Designing an antibody against a PemK/MazF family toxin

The target is a PemK/MazF family toxin from a type II toxin-antitoxin system in Bacillota. The site runs along a helix near its C-terminus and takes in a neighbouring stretch of strand and short helix, along with a loop. The binder is an antibody Fv, with its heavy and light chains each numbered sequentially. All structures and binding effects here are computed, and none is measured.

Target sequence: MNHTEYNKVVKIGEEVWICDYRFNDIDNQPIRHVKPTKVMVVSNEELPSNKTVYYSEFHFRPFGKNGKPLAQVIAPYDNTGYRSLTGTSLNIFYDEKECVKHYKKQCKTIIIDFESAKESKMKYYDKKIAEIQNEMESLKGVLN

Starting design: VH: QITLKESGPTLVKPTQTLTLTCTVSGFDLDDYLVHWIRQPPGKALEWLGVILPDGRTLYNAAFMSRLTITKDNSKNQVVLTMNNMDPVDTATYYCARSTFVIRYMTYWGQGTLVTVSS VL: DIQMTQSPSSLSASVGDRVTITCKASQDIKRNFAWYQQKPGKAPKLLIYDTYFQHTGVPDRFSGSGYGTDFTFTISSLQPEDIATYFCQQNYRGRWTFGQGTKLEIK

Folding the sequences together gives this model.
């Protein structure tokens, strides 16, 4: 979703649910990990002067225990994607259950991908261990 | 079963716009990356670009001025649009899938040959 | 842009031979590197990813090594079904670049 479409989805002052979970092991950095969180959509006109939000007209603020928005700024777009695959937007939902459902789907996708990668890496390491064991066995007669 | 299939015209005239559709099955476009790659007859593979799960795109600098990749998750489609086609753009065009964890193309479509000639 | 240069561009070998193909990157890409097999008329198939790891279903005779700029693909004992063109690929910092390919034929 480009930033023009993203700005159409939400209105200032709305309460929405956000989430994102994508892993990126390029340079050993995560893309973004945001658990399902209820937030207020706040105009960037109210953005503190020491904060920058790229590619959107708004930012998100989570709620405190008193039910009021916190000062914490959550950017809708990750501003680090310029260098790699990390330029992603947060998923936005009006309904908590749909946000949690989507987040769990993202978790399952990551687990499936890691299980495949784990299988390939274990095969490689098992092969390397066996090679070293065979080298040791081939030298056994020398020490006897 | 995970599949990708390219469809579109097989013959395009010079200067025309090429539009190819990659139809996917067995996975959600909101979870995976889809790439476009081409291969001129008898030549090397050329990476064209990728569309990310959130809809952002990255393009090969050599093609970025005339290349657009979009997707429609409800139709399971990724669309390549390439403007101002030239005979040197004659190639087999592939779509392929990767993930953020395994960052290489693990599933490929069968490819579609596009010929650009008068 | 990162350039990937394969050597040799073609080679011919006998069944049972050890076959080695190399690929050189124009800059340090660490281990962000893969090998693909492409049989005539078919789409490429991933063999080795992140330099070392066999993709699921890839026979044990296919292996990879290297780090940084110099990468090697090896077939330990060539089989008749290994007739193909082999491509290297880098994926450093969100860019994908293929080598020009190595055509492998059986004598």
């Amino acid at each position: 979703m480009n930033h023009t479409e993203y700005n159409k989805v939400v209105k200032i002052g709305e309460e929405v649910w956000i989430c994102d979970y994508r892993f990126n092991d390029i340079d050993n950095q995560p893309i973004r990990h945001v658990k399902p969180t209820k937030v207020m959509v706040v105009s960037n006109e109210e953005l503190p002067s020491n904060k920058t939000v790229y590619y959107s007209e708004f930012h998100f603020r989570p709620f405190g225990k008193n039910g009021k928005p916190l000062a914490q700024v959550i950017a809708p777009y990750d501003n680090t994607g310029y260098r790699s695959l990390t330029g992603t937007s947060l998923n936005i939902f009006y309904d908590e259950k749909e946000c949690v459902k989507h987040y769990k789907k993202q978790c399952k996708t990551i687990i499936i991908d890691f299980e495949s990668a784990k299988e390939s890496k274990m095969k490689y390491y098992d092969k390397k261990i066996a090679e070293i064991q065979n080298e040791m066995e081939s030298l056994k007669g020398v020490l006897n | 079963q995970i599949t990708l299939k390219e469809s579109g015209p097989t013959l395009v005239k010079p200067t025309q716009t090429l539009t190819l559709t990659c139809t996917v099955s067995g996975f959600d476009l909101d979870d995976y990356l889809v790439h476009w790659i081409r291969q001129p007859p008898g030549k090397a593979l050329e990476w064209l670009g990728v569309i990310l799960p959130d809809g952002r795109t990255l393009y090969n600098a050599a093609f970025m001025s005339r290349l657009t990749i979009t997707k429609d998750n409800s139709k399971n489609q990724v669309v390549l649009t390439m403007n101002n086609m030239d005979p040197v753009d004659t190639a087999t065009y592939y779509c392929a899938r990767s993930t953020f964890v395994i960052r290489y193309m693990t599933y490929w479509g069968q490819g579609t040959l596009v010929t650009v000639s008068s | 842009d990162i350039q990937m240069t394969q050597s040799p561009s073609s080679l011919s070998a006998s069944v049972g031979d050890r076959v080695t193909i190399t690929c050189k990157a124009s800059q340090d890409i660490k281990r962000n590197f893969a090998w693909y097999q492409q049989k005539p008329g078919k789409a490429p198939k991933l063999l080795i990813y992140d330099t070392y790891f066999q993709h699921t279903g890839v026979p044990d005779r296919f292996s990879g090594s290297g780090y940084g700029t110099d990468f090697t693909f090896t077939i330990s004992s060539l089989q008749p079904e290994d007739i193909a063109t082999y491509f290297c690929q880098q994926n450093y910092r969100g860019r994908w670049t293929f080598g020009q390919g190595t055509k492998l034929e059986i004598k």

At the start, heavy CDR3 sits between target Phe23 and the long helix around Asp113. Heavy CDR1 meets that helix near target Lys105, and light CDR2 covers it around Ser120 and Tyr124. Heavy CDR2 faces the target loop from Leu85 to Ser89. Each variant is made from the best design so far and compared with it.

1. Q: What happens with glutamate in place of heavy Pro53, asparagine in place of light Tyr49 and tryptophan in place of light Gln54? A: The variant scores far below the start. Light Tyr49 and Gln54 both hydrogen-bond to target Ser120, and Gln54 also to Lys123, while heavy Pro53 only grazes target Arg22. The variant has no reliable pose, so the loss of those bonds is only a plausible cause.

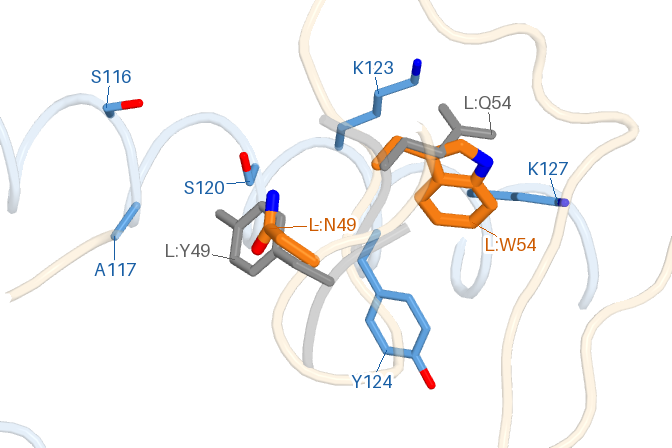
Tryptophan in place of light Gln54 and asparagine in place of light Tyr49 near target Ser120 and Lys123, with old side chains gray, new ones orange and target residues blue. Throughout, dashed lines are the polar contacts of just the one model drawn; the text counts only contacts that most of the models share.

2. Q: What about methionine in place of heavy Gly55 and leucine in place of both light Tyr49 and light Phe53? A: This comes out behind in the prediction. Heavy Gly55 has no steady contact, but the two light-chain rings lie against target Ser120, Lys121 and Tyr124. The new contacts are uncertain, though leucine may cover this helix less well and lacks tyrosine's hydroxyl.

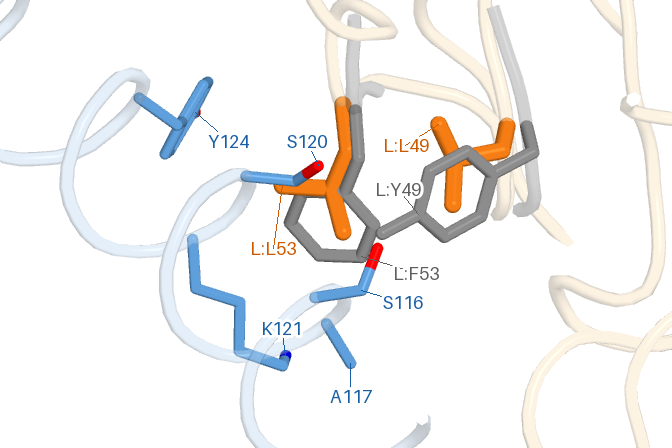
Leucine in place of light Phe53 and Tyr49, near target Ser120, Lys121 and Tyr124.

3. Q: How do methionine in place of light Phe53 and phenylalanine in place of light Trp96 fare? A: They are predicted to weaken binding greatly. Light Phe53 rests on target Lys121 and Tyr124, and light Trp96 on target Leu85. Both replacements are hydrophobic, so shape may matter here, but the variant cannot be placed with confidence.

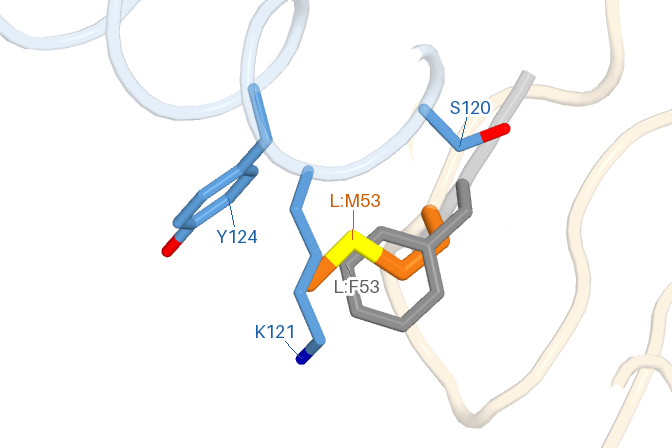
Methionine in place of light Phe53, beside target Lys121 and Tyr124.

4. Q: What follows from serine in place of heavy Asp31, arginine in place of heavy Thr99 and alanine in place of light Tyr92? A: The variant scores below the start. Heavy Asp31 forms a salt bridge with target Lys105, heavy Thr99 touches target Asp113, and light Tyr92 has no steady partner. Arginine might be too long to fit beside that aspartate despite its complementary charge, although no dependable pose shows this.

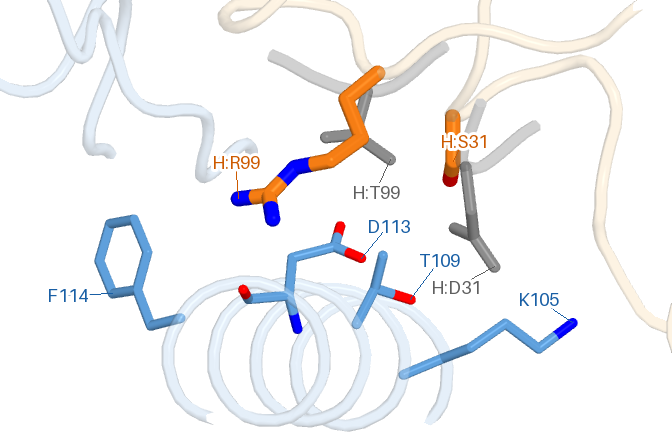
Arginine in place of heavy Thr99 and serine in place of heavy Asp31, near target Lys105 and Asp113.

5. Q: What does tyrosine do in place of heavy Leu52, heavy Arg56 and light Phe53? A: The variant comes out ahead in the prediction, and all three swaps are kept. Heavy position 52 leaves target Leu85 to lie against Ser84 and hydrogen-bond to its backbone. Heavy position 56 trades target Tyr77 and Gly87 for Arg83 and Thr88, while light Tyr53 keeps the old ring's contacts. Target Leu85 now meets light Arg93 instead of heavy Phe100 and light Trp96. A better fit around the loop may explain the gain, but no swap is tested alone.

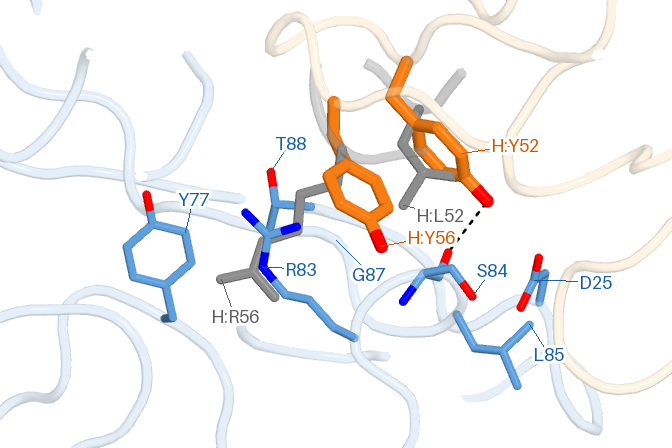
Tyrosine in place of heavy Arg56 and Leu52, near target Arg83, Ser84, Leu85 and Thr88.

6. Q: What comes of tyrosine in place of heavy Asp28, leucine in place of heavy Phe100 and histidine in place of heavy Arg103? A: This scores far below the best design so far. Heavy Asp28 pairs with target Lys105, heavy Phe100 leans on target Arg22, and heavy Arg103 brushes target Asp25. Tyrosine cannot keep the salt bridge, which may contribute, but the new pose is unresolved.

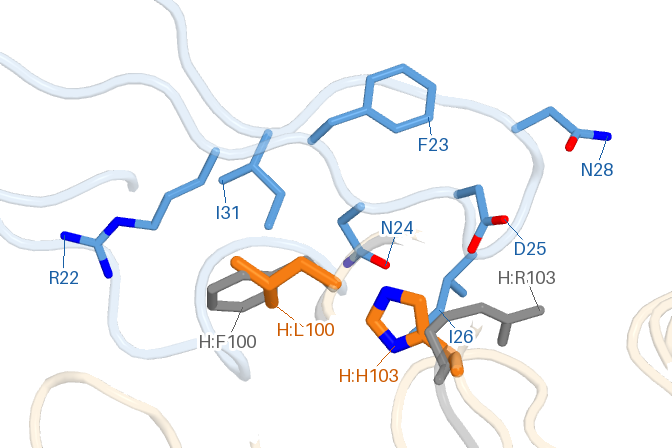
Leucine in place of heavy Phe100 and histidine in place of heavy Arg103, near target Arg22, Asp25 and Ile26.

7. Q: How about leucine in place of heavy Asp54, methionine in place of heavy Gly55 and threonine in place of light Asp50? A: These are predicted to weaken binding sharply. Heavy Asp54 makes a salt bridge with target Arg22 and hydrogen bonds to Thr88 and the Ser89 backbone, while the other two residues make little or no contact. Leucine's side chain can form none of those bonds, making it the likeliest cause, though no reliable pose confirms it.

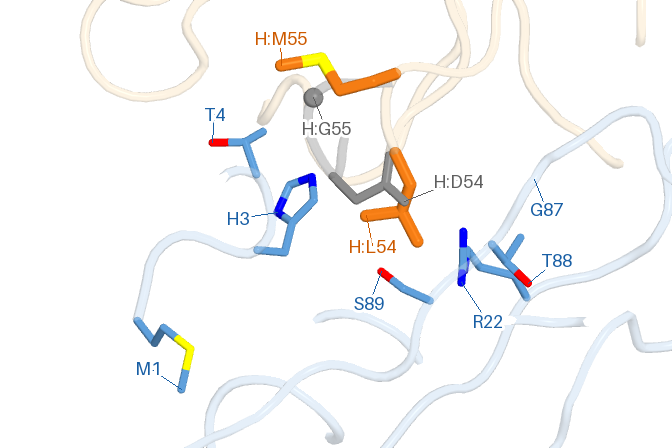
Leucine in place of heavy Asp54 and methionine in place of heavy Gly55, near target Arg22, Thr88 and Ser89.

8. Q: What happens with glutamate in place of both heavy Asp31 and light Tyr53, plus histidine in place of heavy Arg103? A: The variant comes out far behind in the prediction. Heavy Glu31 could in principle keep the salt bridge to target Lys105, and heavy Arg103 only skims target Asp25. The starkest change puts a charge where a ring covers target Lys121 and Tyr124. With the pose uncertain, any of the three could contribute.

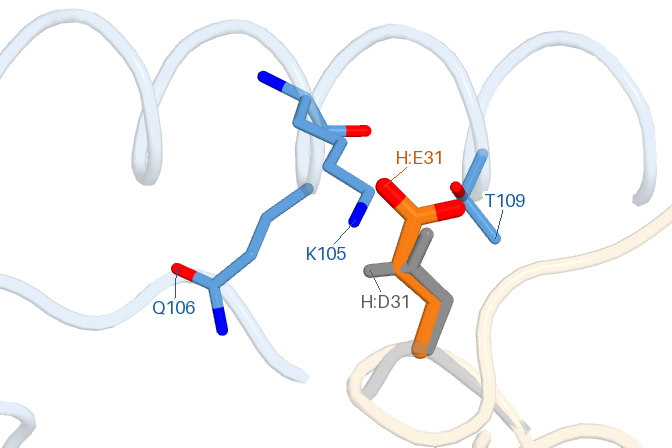
Glutamate in place of heavy Asp31, laid onto the earlier design's pose near target Lys105, Gln106 and Thr109.

9. Q: How do leucine in place of heavy Asp31 and serine in place of heavy Thr99 fare? A: They are predicted to strengthen binding, and both carry forward. Heavy Leu31 gives up the salt bridge but lies against target Lys105 and Gln106. Heavy Ser99 hydrogen-bonds to target Asp113, which threonine merely touches. Elsewhere, light Asp60 gains a backbone hydrogen bond to target Lys127, and light Tyr49 loses its bond to target Ser120. Lysine and glutamine have nonpolar stems, which may be why leucine suits this polar-looking patch.

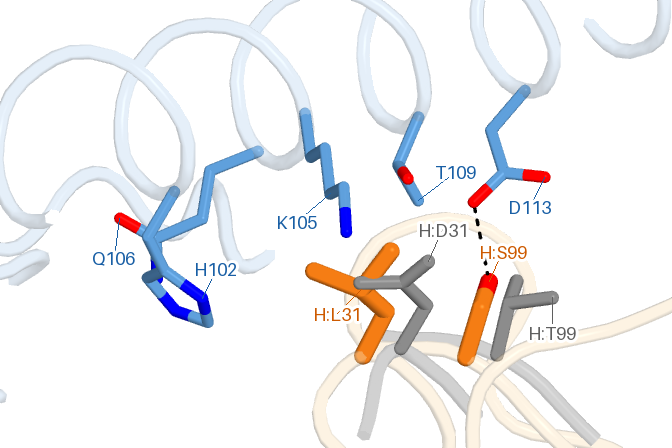
Leucine in place of heavy Asp31 and serine in place of heavy Thr99, near target Lys105, Gln106 and Asp113.

10. Q: What about asparagine in place of both heavy Tyr32 and heavy Ser99, with glutamine in place of heavy Tyr52? A: This scores below the best design so far. Heavy Asn32 loses the ring's contact with target Thr109, and heavy Val101 slips off target Phe23. Heavy Asn99 still bonds to target Asp113, and heavy Gln52 meets target Thr86 where tyrosine grazes Ser84 and Thr88. The lost packing probably outweighs that new contact.

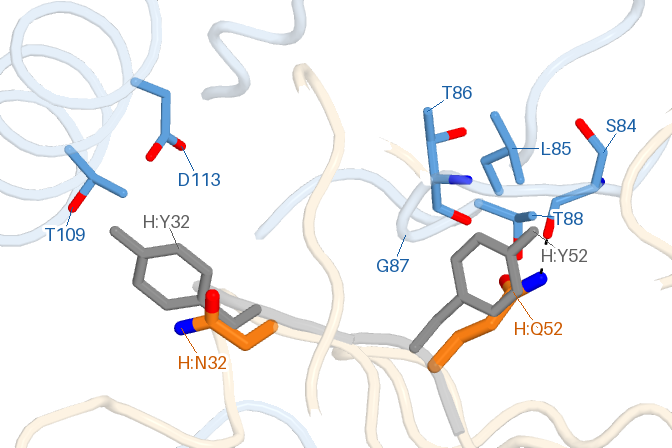
Glutamine in place of heavy Tyr52 and asparagine in place of heavy Tyr32, near target Ser84, Thr86 and Thr109.

11. Q: What follows from phenylalanine in place of heavy Tyr52 and tryptophan in place of heavy Phe100? A: The prediction is about level, and neither swap is kept. Heavy Phe52 settles on target Leu85 and Thr88, while heavy Trp100 adds target Ile31 and Leu85 to the existing Arg22 contact. Heavy Asp54 loses a salt bridge with target Arg83, which may offset the extra packing.

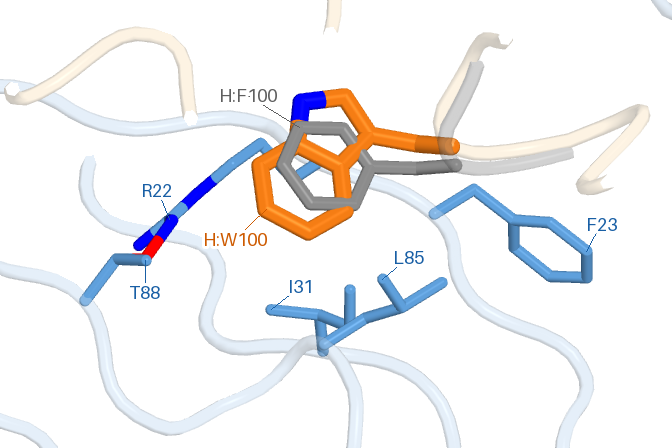
Tryptophan in place of heavy Phe100, near target Arg22, Ile31 and Leu85.

12. Q: What comes of glutamine in place of heavy Phe100 and leucine in place of heavy Met105? A: The variant scores about the same and is set aside. Heavy Gln100 still rests on target Arg22 and adds a hydrogen bond to the Phe23 backbone. Neither residue at heavy position 105 steadily touches the target. A ring therefore seems optional at heavy position 100.

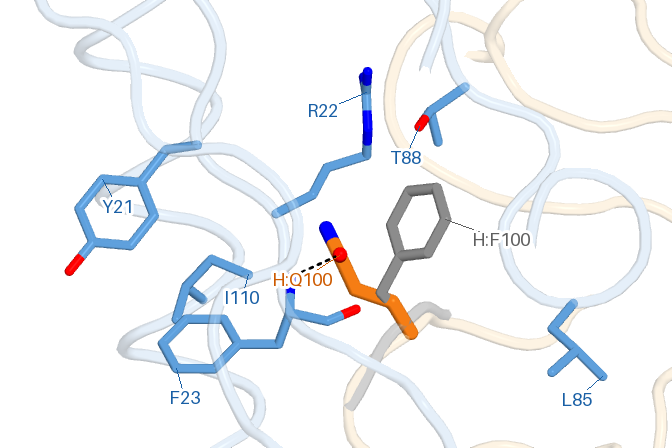
Glutamine in place of heavy Phe100, beside target Arg22 and Phe23.

13. Q: How about glutamate in place of heavy Asp30, tyrosine in place of light Asn32 and aspartate in place of light Arg93? A: This scores above the best design so far, and all three are kept. Where light Asn32 hardly reaches target Ile26, tyrosine lies against it and hydrogen-bonds to target Asp27. Heavy Glu30 loosens the contact with target His102, and light Asp93 only brushes target Leu85. Heavy Val101 also gains a backbone-to-backbone hydrogen bond with target Phe23 and contact with Ile110. The tyrosine's reach is an appealing explanation, but its share cannot be separated.

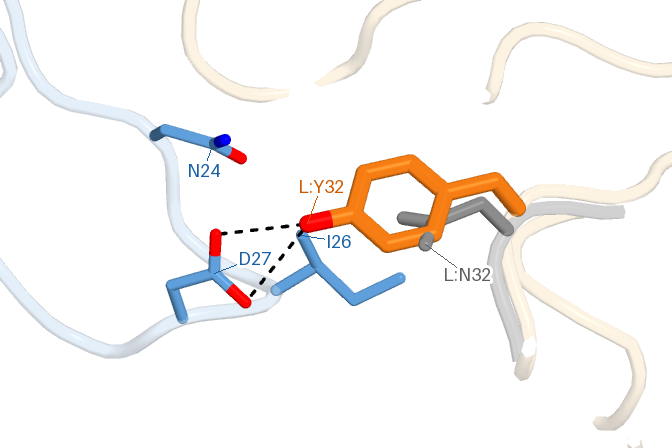
Tyrosine in place of light Asn32, near target Asn24, Ile26 and Asp27.

14. Q: What happens with histidine in place of heavy Leu31, arginine in place of light Tyr52 and methionine in place of light Tyr53? A: The variant comes out far behind in the prediction. All three keep their old partners. Heavy His31 adds target His102, light Arg52 adds a hydrogen bond to target Tyr124, and light Met53 adds target Ser120. Elsewhere, heavy Tyr52 and Asp54 lose packing against target Thr88, as does heavy Ile102 against target Asp113. Losing the two tyrosine rings may matter, but the contacts do not clearly explain so large a drop.

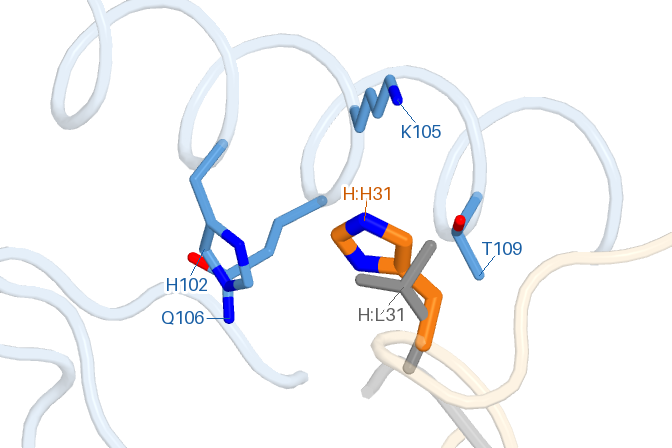
Histidine in place of heavy Leu31, near target His102, Lys105 and Gln106.

15. Q: What about leucine in place of heavy Glu30, tryptophan in place of heavy Val101 and methionine in place of light Asp50? A: These are predicted to weaken binding greatly. Heavy Val101 nestles among target Phe23, Asp25, Ile110, Asp113 and Phe114. In the variant the pose shifts, taking heavy Trp101 to target His3 and Tyr77, and heavy Leu30 to target Tyr54 and Tyr55. Light position 50 and heavy Arg103 both lose target Ile26. Tryptophan is probably too large for the valine's pocket.

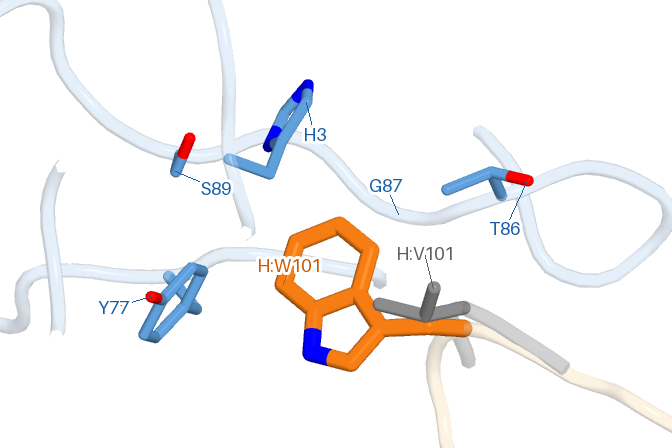
Tryptophan in place of heavy Val101 near target His3 and Tyr77, with the old binder laid onto the new pose.

The best design overall is variant 13, which scores far above the start and has a confidently predicted interface. It carries heavy Glu30, Leu31, Tyr52, Tyr56 and Ser99, with light Tyr32, Tyr53 and Asp93.

Final design: VH: QITLKESGPTLVKPTQTLTLTCTVSGFDLELYLVHWIRQPPGKALEWLGVIYPDGYTLYNAAFMSRLTITKDNSKNQVVLTMNNMDPVDTATYYCARSSFVIRYMTYWGQGTLVTVSS VL: DIQMTQSPSSLSASVGDRVTITCKASQDIKRYFAWYQQKPGKAPKLLIYDTYYQHTGVPDRFSGSGYGTDFTFTISSLQPEDIATYFCQQNYDGRWTFGQGTKLEIK

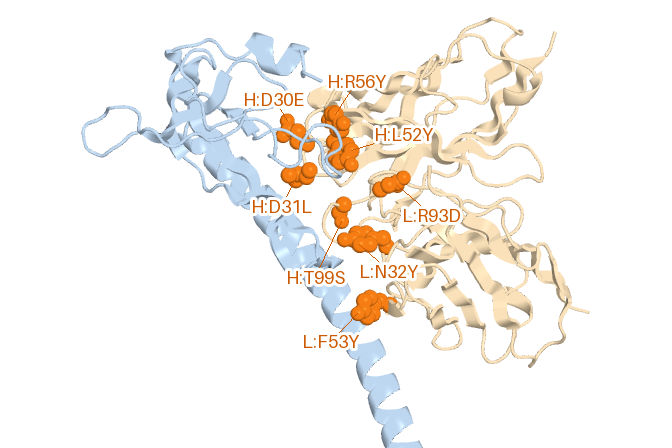
The final complex, with the target pale blue, the binder pale orange and side chains that differ from the start as orange spheres.

Because the swaps come in groups, what this target wants at each position remains an inference. At the centre, the predictions favor a compact hydrophobic residue at heavy 101, against target Phe23 and Phe114, and a small hydrogen-bond donor at heavy 99, facing target Asp113. Heavy 100 is more tolerant, with phenylalanine, tryptophan or glutamine all resting on target Arg22.

Along the helix, they favor heavy Asp28 and Leu31 at target Lys105, and heavy Tyr32 at target Thr109. Farther on, they favor aromatic rings at light 49, 52 and 53 over target Ser120, Lys121 and Tyr124, with light Gln54 and Asp60 as polar partners for target Lys123. At the target loop, they favor rings at heavy 52 and 56 flanking a hydrogen-bonding Asp54, and near target Ile26 and Asp27, a tyrosine at light 32.

The predictions argue against bulk at heavy 99 or 101, a nonpolar side chain at heavy 54, and removal of the rings that line the helix. They also show that extra contacts at a swapped residue need not improve the design as a whole.